Scientist: The target is a RidA family protein, with this sequence: MKNIIHDIGVASQIGKYSDAVEAPSTSRLLFLSGTPGLTSDGHLPESFEGQAEQAWRNILALLERAAMGPEHLVKISQYLIRPEDISRYPPIRAKWLGDHRPASMLVVIPALVRPDFLIEIEAFAVAPR

The starting nanobody, numbered sequentially along the chain, is: QVQLQESGGGLVQAGGSLRLSCAASGNISGKNWRGWYRQAPGKERELVAGIANDGSTFYADSVKGRFTISRDNAKNTVYLQMNSLKPEDTAVYYCAVIIIRGYSADSYDAYWGQGTQVTVSS

Modelled complex:
Amino acid sequence: MKNIIHDIGVASQIGKYSDAVEAPSTSRLLFLSGTPGLTSDGHLPESFEGQAEQAWRNILALLERAAMGPEHLVKISQYLIRPEDISRYPPIRAKWLGDHRPASMLVVIPALVRPDFLIEIEAFAVAPR
Amino acid sequence: QVQLQESGGGLVQAGGSLRLSCAASGNISGKNWRGWYRQAPGKERELVAGIANDGSTFYADSVKGRFTISRDNAKNTVYLQMNSLKPEDTAVYYCAVIIIRGYSADSYDAYWGQGTQVTVSS
Repeated sequence: MKNIIHDIGVASQIGKYSDAVEAPSTSRLLFLSGTPGLTSDGHLPESFEGQAEQAWRNILALLERAAMGPEHLVKISQYLIRPEDISRYPPIRAKWLGDHRPASMLVVIPALVRPDFLIEIEAFAVAPR
Repeated sequence: QVQLQESGGGLVQAGGSLRLSCAASGNISGKNWRGWYRQAPGKERELVAGIANDGSTFYADSVKGRFTISRDNAKNTVYLQMNSLKPEDTAVYYCAVIIIRGYSADSYDAYWGQGTQVTVSS
């Protein structure tokens, strides 16, 4: 069974994501905790671009642990701190997400749990059993 | 539609320099990001350098201080000046243009070049 994309025409006015993604009830589910651009040994890149790259690398590593890939993402939430980083994010998003169109939220918020985190990404993925 | 044409790659000795160019044809008016990625055999494609719409630049740590990105908006061209080249810089270098459509960072069109080979011999 494949996911069903529901489109009401709002997402297409805004960006490269789906208005909604519906998964079959028989899917296995993966809930990815929000991840900053922090490596498993605690290294944090200084730049927004470095942190965004690492955050996506962490997501792909988690997907791989579950025998999934970026095509299995159904929902992503992207939390940025600085409005000026909005224009720096698309090349990284485009590289890691390609043509996939999960449901998506992107917001600029006042802070993340650590003041040096510039981005955090939360995700949901599904795959056939 | 936007078409990208890269030039300036080739073979160079360690310590040498190369300048890559990427000319864009078609409509790139509006906010855009331009930059360079590279991919060595068996490695993931990595972001090397970028220039954001406001002119601010990014460099990967592995090239900082040695590479300089610049743009000529009148020619729709982005350049990568690569100095002090090392064998580990050997890769296919890809130009990218991201046209930003509106306020959301997930609202863009992405265009990729065909790639140009850079080979740094020791």

Colleague: The structures and binding effects here all come from computation rather than measurement.

Scientist: What happens with S56→T and I98→L in the binder?

Colleague: The pair underperforms badly in silico. S56 in CDR2 hydrogen-bonds to the target's R88, and I98 in CDR3 rests against its P91. Both changes alter side-chain branching, which could disturb a close fit, but the variant has no reliable pose and neither can be singled out.

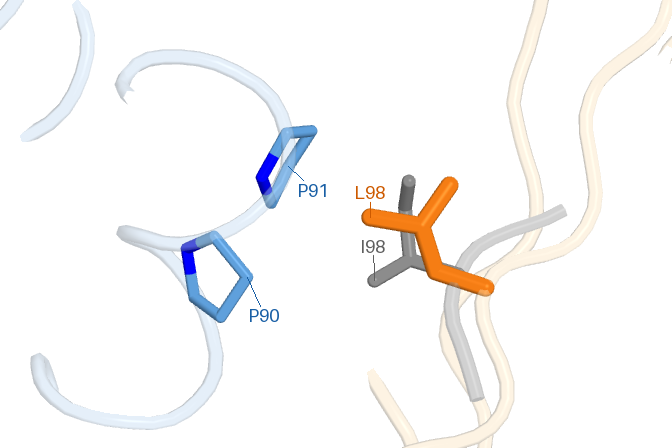
The binder's I98→L is shown by target P90 and P91, with the old side chain gray, the new one orange and target residues blue. Throughout, dashed lines are the polar contacts of just the one model drawn; some don't hold up in repeat predictions, and the text doesn't count them.

Scientist: And F58→S, also in CDR2?

Colleague: That is expected to hurt a great deal. The phenylalanine lies against the target's S47 and E49. Serine probably cannot cover that surface, though the new placement is uncertain.

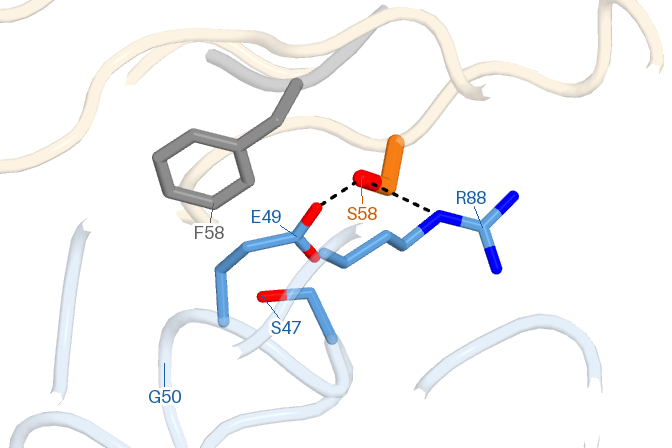
F58→S is shown near target S47, E49, G50 and R88.

Scientist: What about D106→W in CDR3?

Colleague: It underperforms in silico. The aspartate forms a salt bridge with target R93, hydrogen-bonds to S104, touches Y17 and pairs backbone to backbone with K16. No dependable pose emerges, but a bulky, uncharged ring seems ill suited to this polar site.

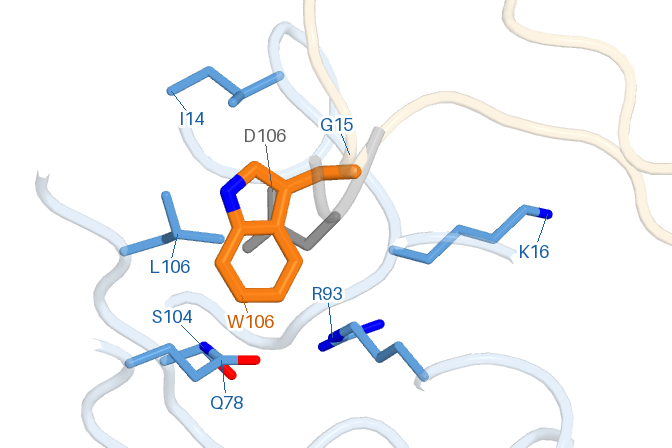
D106→W is shown among target residues including K16, Q78, R93 and S104.

Scientist: Back in CDR2, how does D54→M fare?

Colleague: A large drop in binding is predicted. Methionine cannot keep the aspartate's salt bridge to target R88. With the binding mode unresolved, that may be only part of the reason.

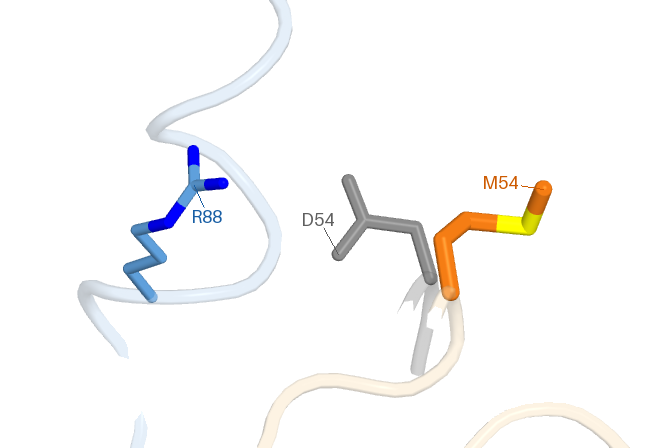
D54→M is shown by target R88, with the variant laid onto the earlier design's pose.

Scientist: Suppose we take F58→T.

Colleague: In silico it underperforms by a wide margin, with no clear pose. Threonine is little larger than serine, so it likely also loses the ring's broad contact with target S47 and E49.

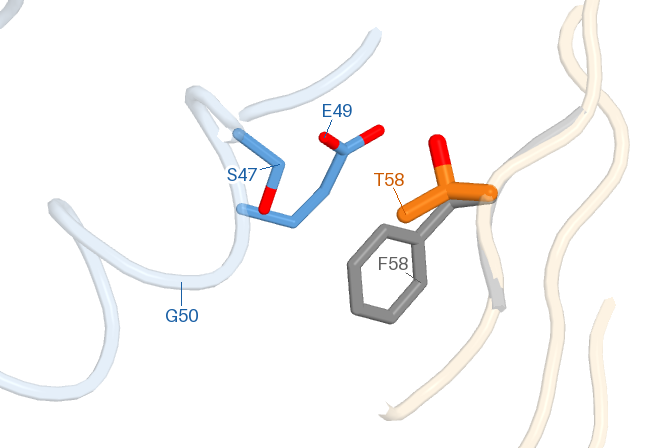
F58→T is shown by target S47, E49 and G50, with the variant laid onto the earlier design's pose.

Scientist: What does S107→R do in CDR3?

Colleague: It is expected to hurt. Serine hydrogen-bonds to the backbone of target I14. A long, positive arginine may fit poorly there, close to the target's K16, although the prediction cannot place this variant with confidence.

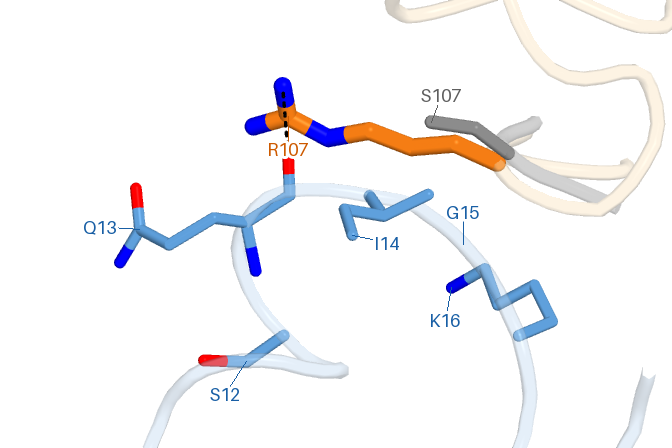
S107→R is shown beside the target stretch from S12 to K16.

Scientist: How about F58→I with A105→I?

Colleague: Together they underperform severely in silico. Isoleucine keeps position 58 hydrophobic but lacks the flat ring. In CDR3, A105 nestles against target I86, Y89 and P90, where a branched side chain might be crowded. The pose is uncertain, and either change could be responsible.

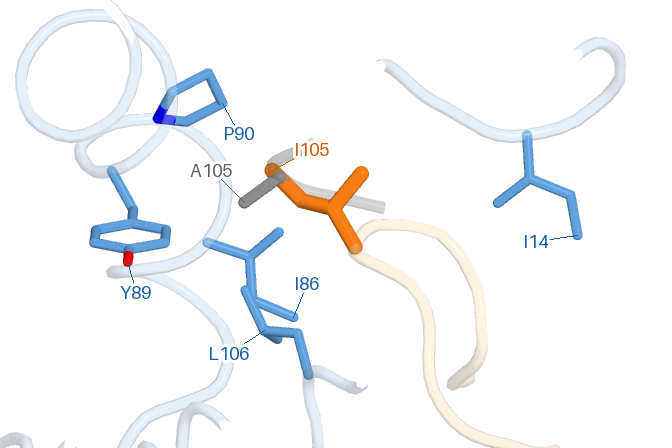
A105→I is shown among target I14, I86, Y89, P90 and L106.

Scientist: And R34→M in CDR1?

Colleague: It performs about the same in silico, so the starting design remains the current lead. Neither side chain makes steady contact with the target. Elsewhere, the binder's D54 and S56 both lose their bonds to target R88 at no apparent cost, which suggests the lost salt bridge alone does not explain D54→M.

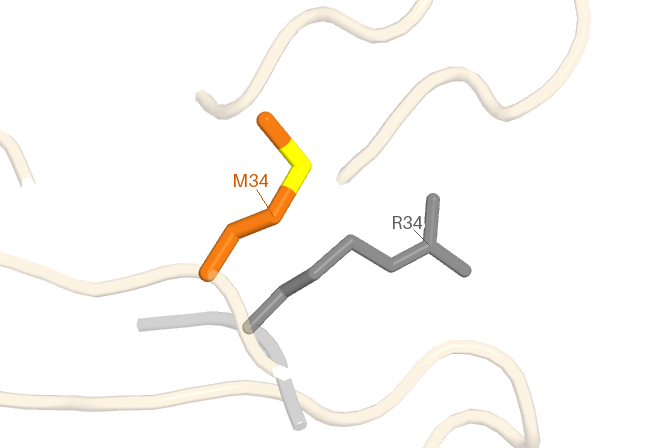
R34→M is shown with no target residue close enough to be drawn.

Scientist: What if R34→M comes with S56→D?

Colleague: This variant outperforms the starting design in silico and becomes the current lead, carrying both changes. D56 replaces serine's hydrogen bond to target R88 with a salt bridge, while D54 loses its own. The framework's R45 and L47 also gain packing against target K95 and I92, respectively. Since R34→M alone is neutral, the aspartate probably supplies the gain, at least alongside M34.

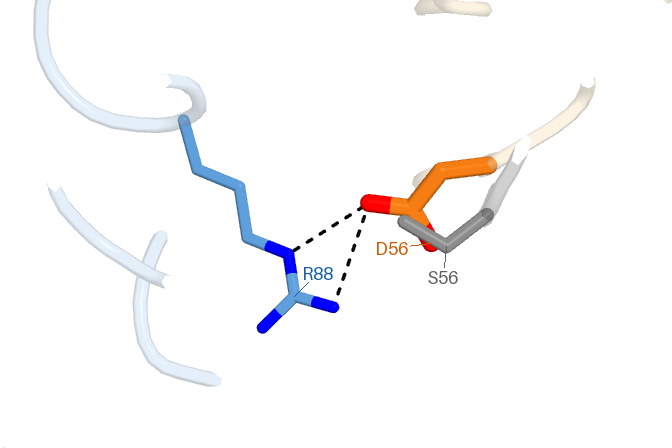
S56→D is shown by target R88.

Scientist: From there, what about D56→N and Y108→F?

Colleague: They are expected to hurt considerably, and no convincing pose remains. Asparagine removes the charge that pairs with target R88. In CDR3, Y108 lies against target K16, P90, R93 and A94, hydrogen-bonding to R93 and the backbone of A94. Phenylalanine keeps the ring but has no hydroxyl to offer. Either loss could matter.

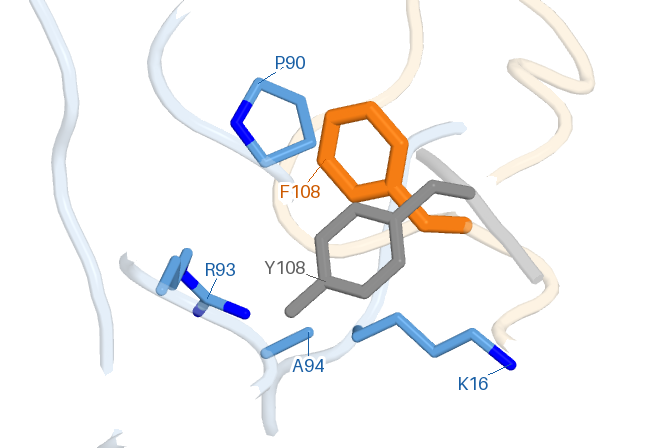
Y108→F is shown by target K16, P90, R93 and A94, with the variant laid onto the earlier design's pose.

Scientist: How does F58→Y compare?

Colleague: It is expected to help, and joins the current lead. Tyrosine sits against target S47 and E49 just as phenylalanine does. Its hydroxyl may suit these polar neighbors, but no new bond appears, so the contacts leave the gain unexplained.

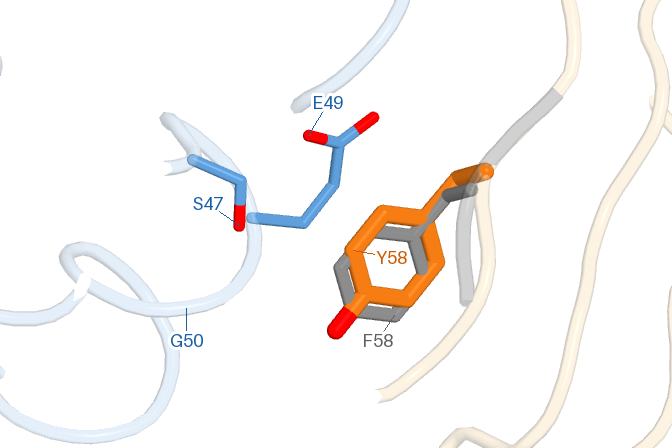
F58→Y is shown by target S47, E49 and G50.

Scientist: And D106→E?

Colleague: Glutamate outperforms aspartate in silico and is carried forward. In the lead it is made from, D106 only pairs with the backbone of target K16 and touches Y17 and R93. E106 keeps those contacts, regains the R93 salt bridge and S104 hydrogen bond seen at the start, and adds a hydrogen bond to target Q78 and packing against L106. The extra methylene probably brings the carboxylate within better reach of its partners.

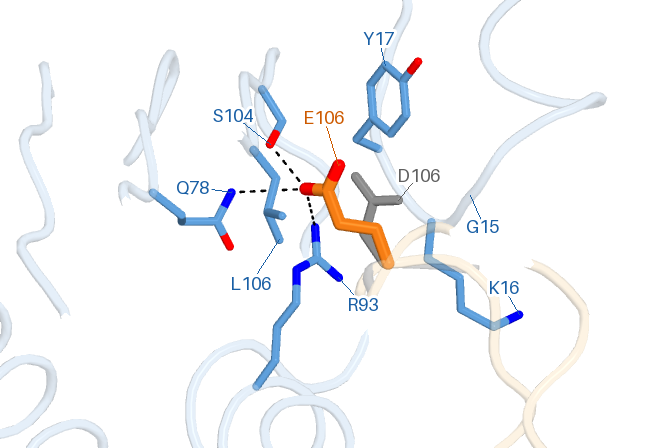
D106→E is shown among target residues including Q78, R93, S104 and L106.

Scientist: What comes of D56→S with Y58→F?

Colleague: Reverting both underperforms the current lead in silico, so D56 and Y58 stay. Serine makes no lasting contact in place of the salt bridge to target R88, and phenylalanine touches E49 but no longer S47. That agrees with the earlier gains, without showing how the loss divides.

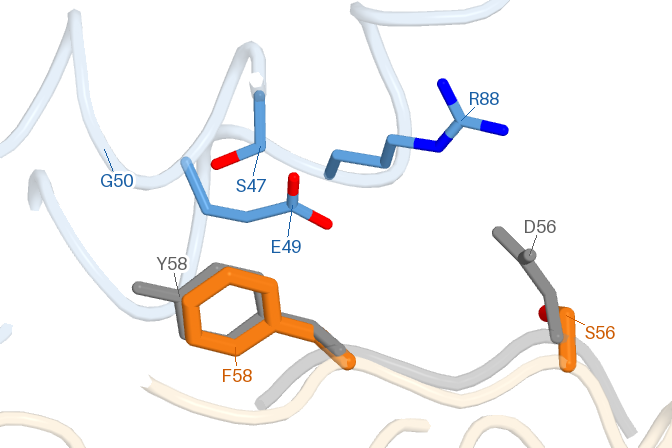
Y58→F and D56→S are shown by target S47, E49, G50 and R88.

Scientist: What about A52→F in CDR2 with Y103→L in CDR3?

Colleague: The combination is expected to help, and both enter the current lead. A52 has no steady target contact, whereas the phenylalanine lies against target S87 and R88. Position 103 only grazes target I86 either way. Binder K31 gains a hydrogen bond to target S87, and the backbone of binder L47 gains one to E53, while binder A105 loses touch with P90. The new ring is a plausible cause, but no variant isolates it.

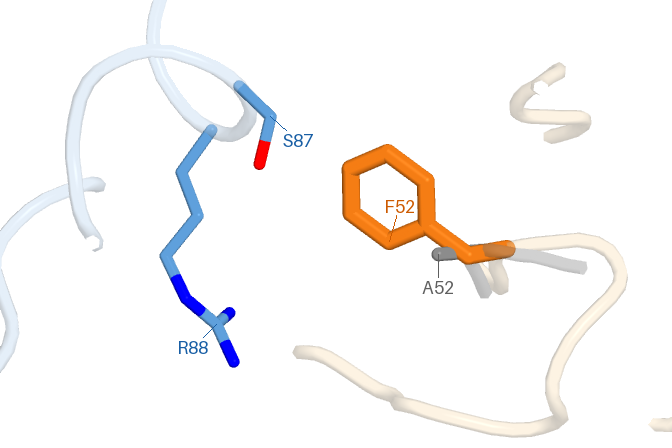
A52→F is shown by target S87 and R88.

Scientist: And F52→R with E106→D?

Colleague: That variant underperforms sharply in silico and is set aside. R52 hydrogen-bonds to target S87 but puts a positive charge near R88. The shorter D106 loses the salt bridge to target R93, the hydrogen bonds to Q78 and S104, and contact with G15 and L106. The binder's W33 and I98 pick up contacts, but its K31 and L47 lose their new hydrogen bonds. Repulsion and reduced reach may both contribute.

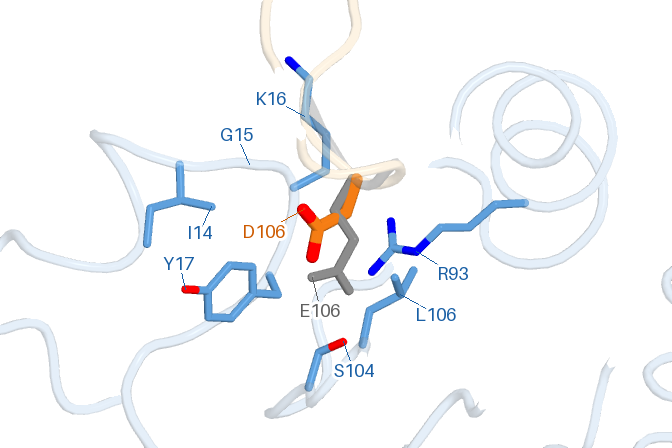
E106→D is shown among target residues including K16, Y17, R93, S104 and L106.

Scientist: How do A105→M and Y108→K fare?

Colleague: Expect them to hurt substantially, with no trustworthy pose. Methionine may overfill the space that alanine occupies against target I86, Y89 and L106. Lysine gives up tyrosine's ring and hydroxyl and could bring positive charge close to target K16 and R93. Their effects cannot be separated.

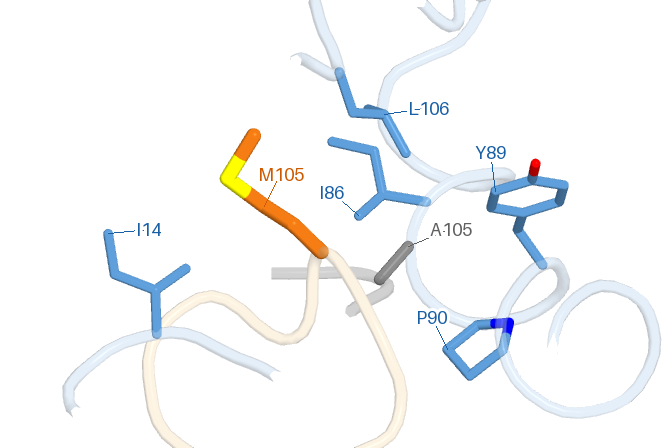
A105→M is shown among target I14, I86, Y89, P90 and L106.

Scientist: Which design comes out best overall?

Colleague: The one carrying R34→M, A52→F, S56→D, F58→Y, Y103→L and D106→E. It far outperforms the start in silico, with a confidently predicted interface. Its sequence is: QVQLQESGGGLVQAGGSLRLSCAASGNISGKNWMGWYRQAPGKERELVAGIFNDGDTYYADSVKGRFTISRDNAKNTVYLQMNSLKPEDTAVYYCAVIIIRGLSAESYDAYWGQGTQVTVSS

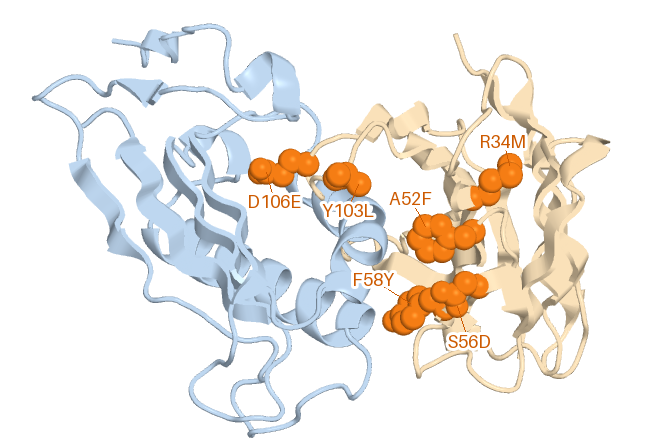
The whole final complex is shown with the target pale blue, the binder pale orange and side chains that differ from the start as orange spheres.

Scientist: So what does this target want from a binder?

Colleague: The predictions favor acidic side chains facing its arginines: aspartate at binder position 56 for R88, and glutamate at 106 for R93, long enough to reach Q78 and S104 too. They favor an aromatic ring at 58 against target E49, preferably tyrosine. With less certainty, because these positions change only in pairs, they favor phenylalanine at 52, a small residue at 105 and tyrosine at 108.

The modelled interface also rests on the binder's W33, I98 and I100 against target P90 and P91, its Y37 and R45 against K95, and its D109 paired with K16. The predictions favor keeping D54 and S107, and avoiding small polar residues at 58, tryptophan at 106 and, probably, added bulk at 105 or positive charge near the target's K16, R88 and R93.